# Mutating a minibinder against a Curtobacterium NTF2 family protein

The binder covered a surface of helices, strands and loops on a nuclear transport factor 2 family protein from Curtobacterium, where aromatic and aliphatic side chains lay alongside acidic ones. All structures and changes in binding here were predicted, not measured.

Target: MTDAAVTRSTLPWAVDWSLNRTNAGDVQSVLETFAPGATVTHDGVELRNEIIGEFVQSPWFIAGYIHVPIRHWLRENDRWQVIVDMSGRHEDLRAEAGPFLFDFRLGPSGRITDLIITARSDSAAQTT

Starting binder: MKRQEVFQYFLNALRKVEKAKKEGKDPKEVAKKLFPEFLKKVNIKSPKEYDFYHKFLMKYAMSN

Predicted complex (target, then binder):
Amino acid sequence: MTDAAVTRSTLPWAVDWSLNRTNAGDVQSVLETFAPGATVTHDGVELRNEIIGEFVQSPWFIAGYIHVPIRHWLRENDRWQVIVDMSGRHEDLRAEAGPFLFDFRLGPSGRITDLIITARSDSAAQTT
Amino acid sequence: MKRQEVFQYFLNALRKVEKAKKEGKDPKEVAKKLFPEFLKKVNIKSPKEYDFYHKFLMKYAMSN
Repeated sequence: MTDAAVTRSTLPWAVDWSLNRTNAGDVQSVLETFAPGATVTHDGVELRNEIIGEFVQSPWFIAGYIHVPIRHWLRENDRWQVIVDMSGRHEDLRAEAGPFLFDFRLGPSGRITDLIITARSDSAAQTT
Repeated sequence: MKRQEVFQYFLNALRKVEKAKKEGKDPKEVAKKLFPEFLKKVNIKSPKEYDFYHKFLMKYAMSN
């Protein structure tokens, strides 16, 4: 049962599950990957508490896109940097959004304590 | 205008509300003034889109 199911991901549960559940539209499961008191920072704007819920449900950003992790690195202190390719789900978002950097930090419970989302160039240069 | 670009303009409004909070201004009143300015910069296509951004901005203004 397990030999073919675990193929590409070496990502921790909370990282992999948050992206997977976002794609499934399962907001409650997405929120469960976050630790109490967690923050999400996008483009210099810090979001907390119920605002994270509003953000992950945004049909014109997070919830309106399919998220595909295409590369990742483990840095120090359970910090996981993931290049996520975001593609719009419907006509209003059909233009490719391009890659984003999702910078996850995990706490002792294995849940996300900090997520920083940064837009990357449309050129899609693989840098670090 | 792409919806991702609309969201980017919206993030600028959130940033200004946060600045107002740090400066000790009333963030709810600032948000009320910023929302029409945001609407002038973007083309909201539906009542659902309007309500989403308005609700988000006002919740943000009233949050810690």

The 64-residue binder met the target through helices 1 and 3. Every mutation below was made in the binder, on the running best, which began as the starting sequence.

## Pro36→Val and Phe56→Arg

Pro36 in helix 2 had no consistent target contact, while Phe56 in helix 3 rested against the target's Ile51, Glu54 and Phe55. The design was predicted to bind far worse and could not be placed reliably. A charge probably suited that largely hydrophobic patch poorly, though Val36 may also have contributed.

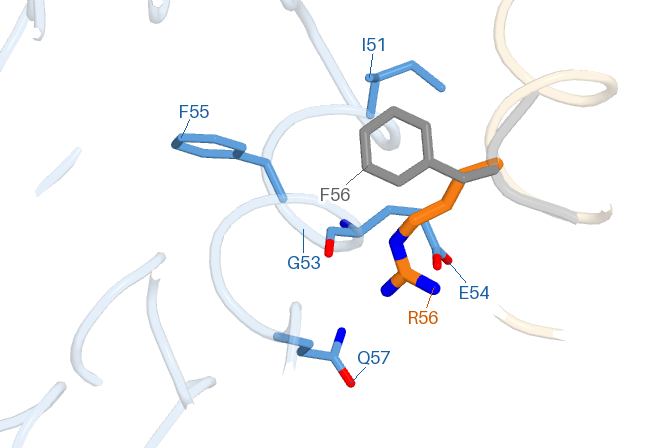
Phe56→Arg overlaid on the earlier pose near target Ile51, Glu54 and Phe55, with the old side chain gray, the new one orange and target residues blue. Throughout, dashed lines are the polar contacts of just the one model drawn; some don't hold up in repeat predictions, and the text doesn't count them.

## Gln8→Arg, Lys55→Arg and Met62→Glu

Gln8 in helix 1 grazed target His42 and Asp43. In helix 3, Lys55 formed a salt bridge with target Glu54, and Met62 had no regular partner. Predicted binding was about the same, so the starting design stayed. Arg55 kept the bridge, Arg8 only brushed Asp43 and Glu62 engaged nothing, leaving the interface much as before.

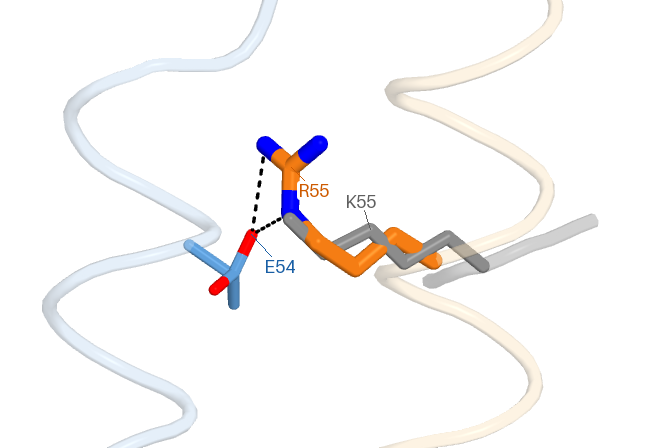
Lys55→Arg beside target Glu54.

## Phe7→Leu and Tyr60→Lys

Phe7 in helix 1 lay against target Phe55 and Phe61, and Tyr60 in helix 3 against target Leu47 and Ile51. This pair was predicted to bind far worse, with no dependable pose. Both helices lost an aromatic ring from a hydrophobic contact, and either loss could have been responsible.

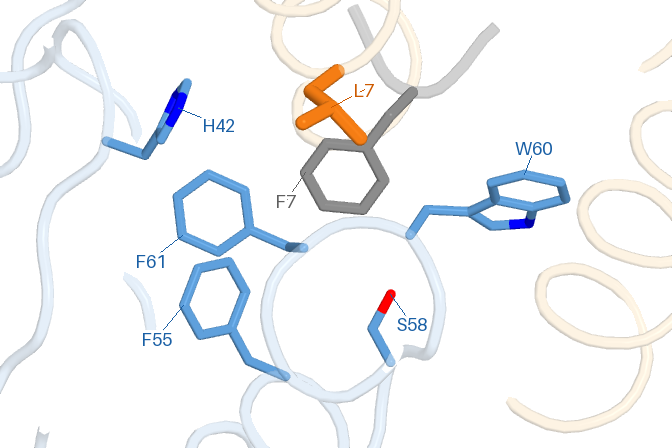
Phe7→Leu among target His42, Phe55, Trp60 and Phe61.

## Arg3→Pro, Gln4→Tyr, Pro47→Ile and Tyr60→Phe

Early in helix 1, Arg3 touched target Trp60 and Leu93, and Gln4 touched target Phe61. In helix 3, Pro47 had no steady partner and Tyr60 covered target Leu47 and Ile51. The combination was predicted to bind better and became the running best.

Tyr4 hydrogen-bonded to target His42 and Asp43 and nestled against His42, Trp60, Tyr65 and Phe100. Phe60 added target Val45, Pro3 kept the arginine's partners, and Ile47 stayed off the interface. Binder Phe7 traded target Phe61 for Trp60. Tyrosine's mix of ring and hydroxyl plausibly suited this aromatic pocket with polar neighbours, but its effect was not isolated.

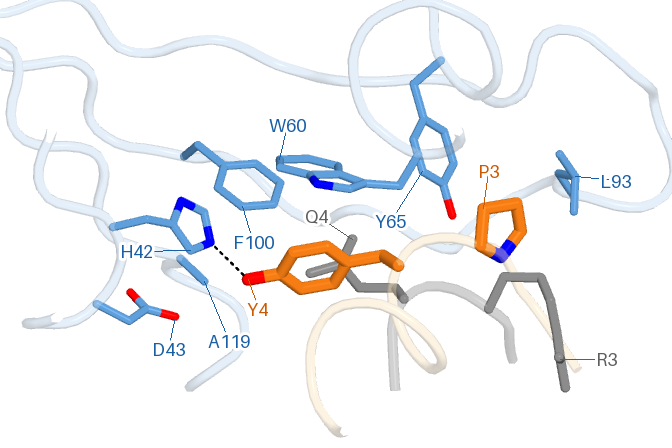
Gln4→Tyr and Arg3→Pro with target His42, Asp43, Trp60, Tyr65, Leu93 and Phe100.

## Phe52→His

Phe52 in helix 3 sat against target Glu54, Gln57, Ser58 and Pro59. With this mutation alone, the binder was predicted to bind better, and His52 was carried forward. It retained those neighbours and added a hydrogen bond to Ser58. A polar ring probably fitted this mostly polar patch better, although the bond did not persist in later models.

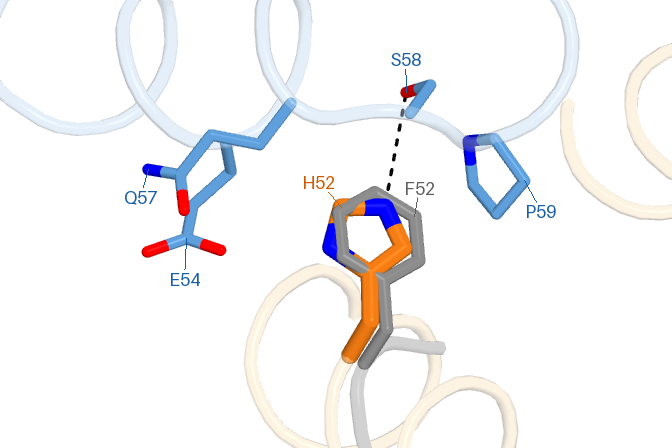
Phe52→His beside target Glu54, Gln57, Ser58 and Pro59.

## Lys28→Val

Lys28 in helix 2 made no sustained contact with the target. Predicted binding was essentially unchanged, and the mutation was dropped. Val28 also stayed clear of the target, which likely explained the indifference.

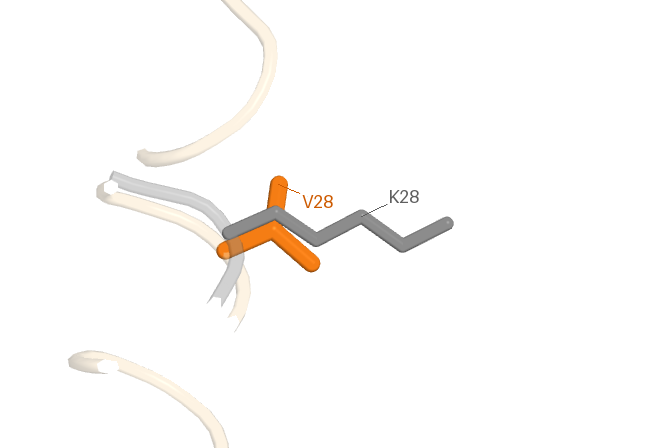
Lys28→Val, with no target residue close enough to draw.

## Lys2→Arg, Tyr4→Trp and Glu49→Asn

Lys2, in the N-terminal loop, formed a salt bridge with target Glu96. Tyr4 hydrogen-bonded to target His42 and Asp43, and Glu49 in helix 3 leaned on target Pro59. The result was predicted to bind worse and was set aside.

Trp4 still touched target Trp60, Tyr65 and Ala97, but lost the hydrogen bonds and the Phe100 contact. Arg2 bonded to the Glu96 backbone instead of forming a salt bridge, and Asn49 hardly reached Pro59. The poorer fit at position 4 seemed the likeliest cause.

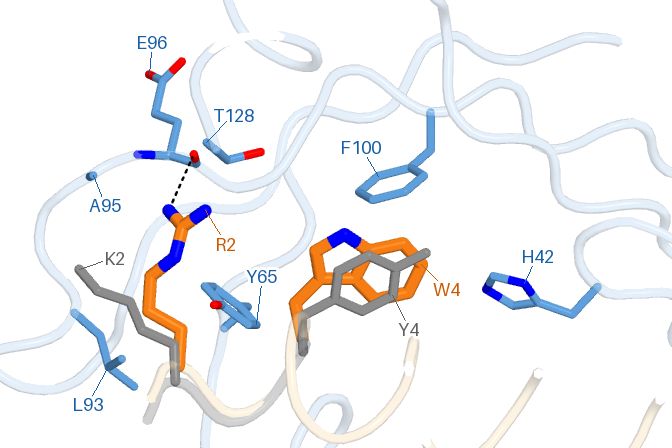
Tyr4→Trp and Lys2→Arg near target His42, Tyr65, Glu96 and Phe100.

## Lys2→Ser, Asn12→Asp and Lys55→Arg

Lys2 and Lys55 paired with target Glu96 and Glu54 respectively, while Asn12 in helix 1 had no lasting contact. Together the mutations were predicted to bind better, giving a new running best.

Ser2 only skimmed target Tyr65 and Glu96, Asp12 had no partner, and Arg55 preserved its bridge. Tyr4 gained packing against target His42. These contacts did not clearly explain the gain, but the Glu96 salt bridge appeared dispensable.

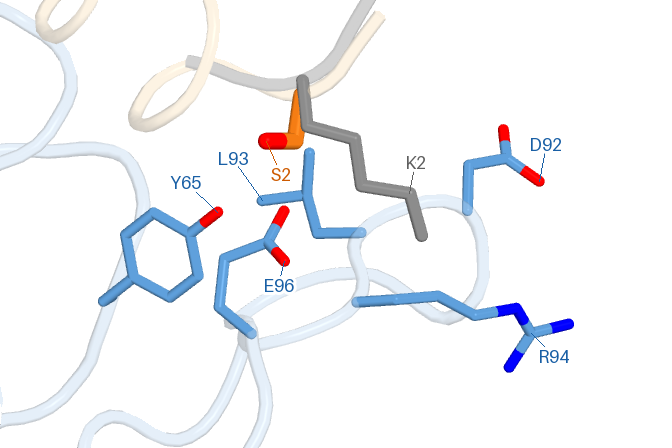
Lys2→Ser near target Tyr65, Arg94 and Glu96.

## Tyr4→Leu, Glu5→Gln, Phe7→Leu and Tyr53→Ile

Tyr4 occupied its pocket, Glu5 lay near the like-charged target Glu96, and Phe7 touched target His42, Phe55 and Trp60. Tyr53 in helix 3 rested on target Pro59. This design was predicted to bind far worse.

Leu4 retained only target Phe100, Leu7 met His42, Phe61 and Phe100, and Ile53 moved to Trp60. Gln5 removed the like-charge pairing, but any benefit was outweighed, probably because the leucines could not replace the rings or the tyrosine hydroxyl.

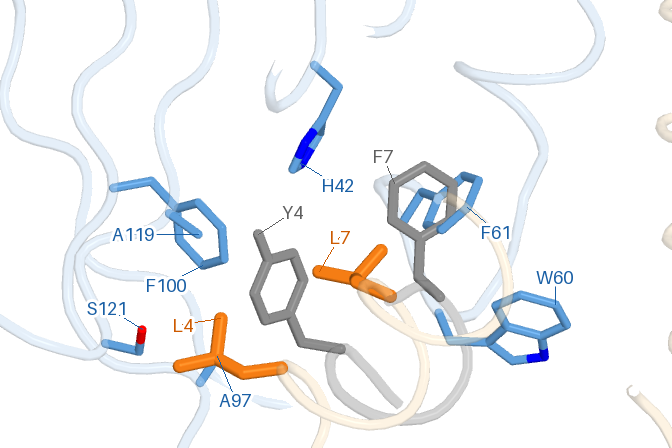
Tyr4→Leu and Phe7→Leu near target His42, Trp60, Phe61 and Phe100, with the old binder overlaid on the new pose.

## Ser2→Ala and Pro3→Ile

Ser2 lightly touched target Tyr65 and Glu96, while Pro3 lay against target Trp60, Tyr65 and Leu93. The pair was predicted to bind better, and both were kept.

Ala2 settled against target Arg94, Ile3 added Pro59 to the proline's partners, and binder Phe7 gained target Ser58. The branched isoleucine may have covered this hydrophobic patch more fully, though alanine could share the credit.

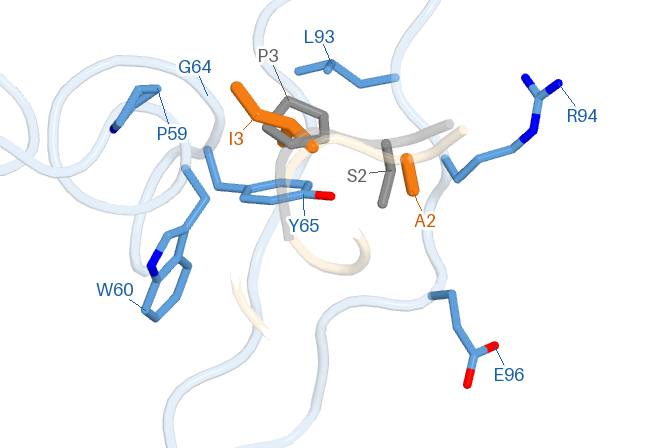
Pro3→Ile and Ser2→Ala with target Pro59, Trp60, Tyr65, Leu93 and Arg94.

## Ala2→Gly, Phe7→Leu and Arg55→Phe

Ala2 touched target Arg94, Phe7 contacted target His42, Phe55, Ser58 and Trp60, and Arg55 paired with target Glu54. The prediction was for far worse binding.

The binder shifted, leaving Leu7 just brushing His42 and Gly2 just brushing Arg94. Phe55 of the binder touched Glu54 without a salt bridge. Ile3 lost target Pro59 and Leu93, and Tyr4 lost its bond to His42. A smaller residue at position 7 may have unseated helix 1, though the other mutations could have too.

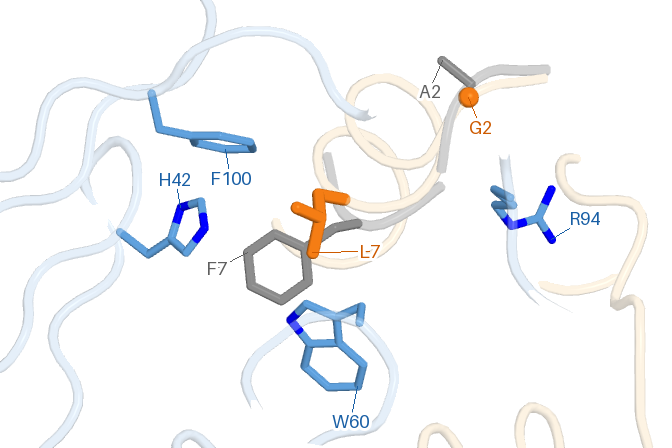
Phe7→Leu and Ala2→Gly near target His42, Trp60, Arg94 and Phe100, with the old binder overlaid on the new pose.

## Ala2→Lys and Ile3→Arg

Ala2 lay against target Arg94, and Ile3 against target Pro59, Trp60, Tyr65 and Leu93. Restoring the starting residues gave a design predicted to bind worse.

Arg3 kept Pro59 and Trp60 but lost Tyr65 and Leu93, while Lys2 only grazed target Glu96. Long, charged side chains apparently fitted this corner less well than compact nonpolar ones.

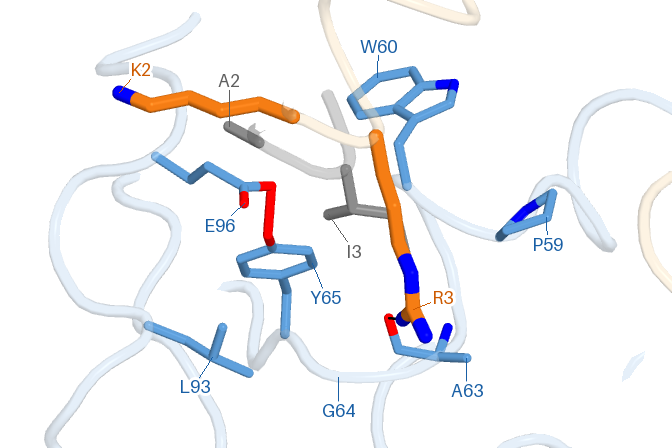
Ile3→Arg and Ala2→Lys near target Pro59, Trp60, Tyr65, Leu93 and Glu96.

## Tyr4→Trp, Leu14→Phe, Arg15→Met and Arg55→Ala

Tyr4 filled its pocket and Arg55 paired with target Glu54. Late in helix 1, Leu14 and Arg15 touched target Val45, with Arg15 also hydrogen-bonding to the Asp43 backbone. The variant was predicted to bind far worse and lacked a trustworthy pose. Removing polar anchors from both helices at once may have been too much.

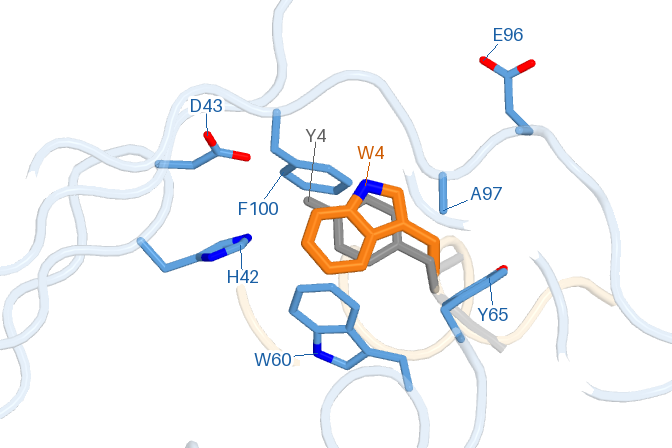
Tyr4→Trp overlaid on the earlier pose near target His42, Asp43, Trp60, Tyr65 and Phe100.

## Tyr4→Trp, His52→Leu and Arg55→Tyr

Tyr4 bonded to target His42 and Asp43, His52 sat by target Gln57, Ser58 and Pro59, and Arg55 bridged to target Glu54. Far worse binding was predicted, with no convincing placement. Trp4 had appeared earlier with a milder penalty, suggesting that losing the polar ring and positive charge in helix 3 added to the damage.

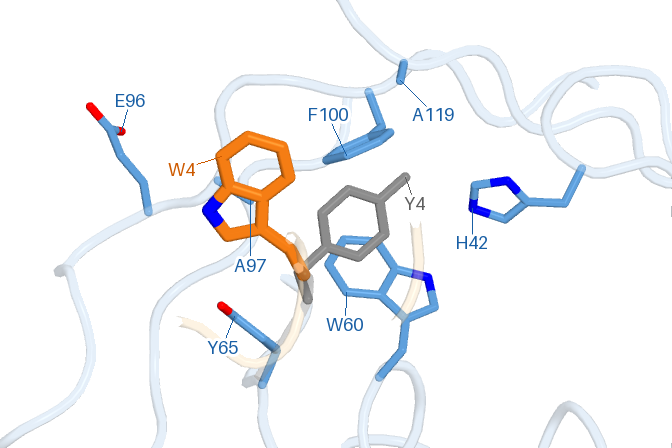
Tyr4→Trp among target His42, Trp60, Tyr65 and Phe100.

## Tyr4→Trp, Leu14→Lys, Glu49→Leu and Arg55→Lys

Tyr4 occupied the pocket by target His42, while Leu14, Glu49 and Arg55 contacted target Val45, Pro59 and Glu54 respectively. The design was predicted to bind far worse, and its pose was uncertain. Lysine had been tolerated at position 55, so Trp4 and a new charge beside hydrophobic Val45 were likelier culprits, with Leu49's role unclear.

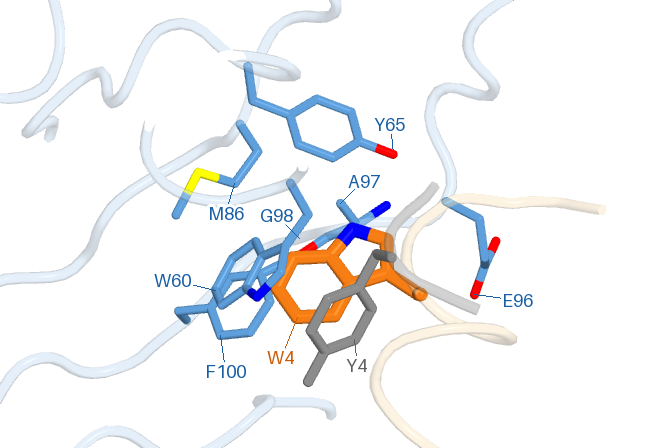
Tyr4→Trp overlaid on the earlier pose near target Trp60, Tyr65, Ala97 and Phe100.

## Tyr4→Phe and Leu14→Phe

Tyr4 hydrogen-bonded to target His42 and Asp43, and Leu14 rested on target Val45. This pair was predicted to bind far worse, and no reliable pose emerged. Phe4 lacked the hydroxyl, pointing to its importance, but the bulkier Phe14 might also have crowded Val45.

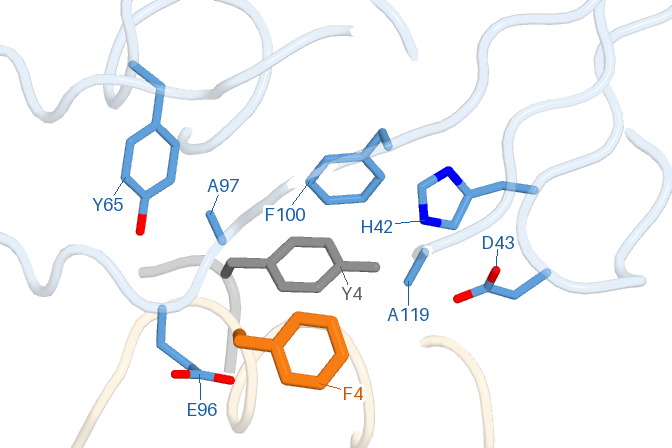
Tyr4→Phe overlaid on the earlier pose near target His42, Asp43, Tyr65 and Phe100.

## What this target wants from a binder

The overall best came from Ser2→Ala and Pro3→Ile. It also carried Tyr4, Asp12, Ile47, His52, Arg55 and Phe60, and was predicted to bind far better than the start, with a confidently modelled interface.

Final binder: MAIYEVFQYFLDALRKVEKAKKEGKDPKEVAKKLFPEFLKKVNIKSIKEYDHYHRFLMKFAMSN

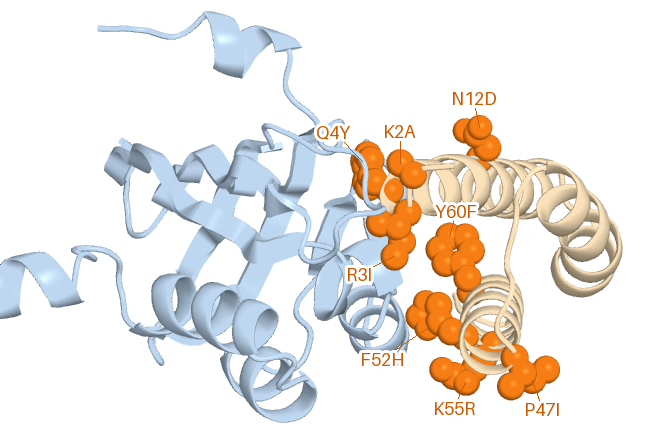
The final complex, with the target pale blue, the binder pale orange and side chains differing from the start as orange spheres.

On helix 1, the predictions favored Tyr4, with its ring among target Trp60, Tyr65 and Phe100 and hydrogen bonds to His42 and Asp43. They also favored Phe7 against target Phe55 and Trp60, and compact nonpolar residues at positions 2 and 3. Leu11, Leu14 and Arg15 covered target Val45.

On helix 3, the favored arrangement placed Phe56 and Phe60 on the hydrophobic patch around target Leu47, His52 beside target Ser58, and positive charges at 55 and 59 facing target Glu54.

The predictions argued against replacing Tyr4 or Phe7, removing the charge at 55, or putting charges at 14, 56 or 60. Those warnings came from combined mutations, and His52 was the only improvement isolated on its own.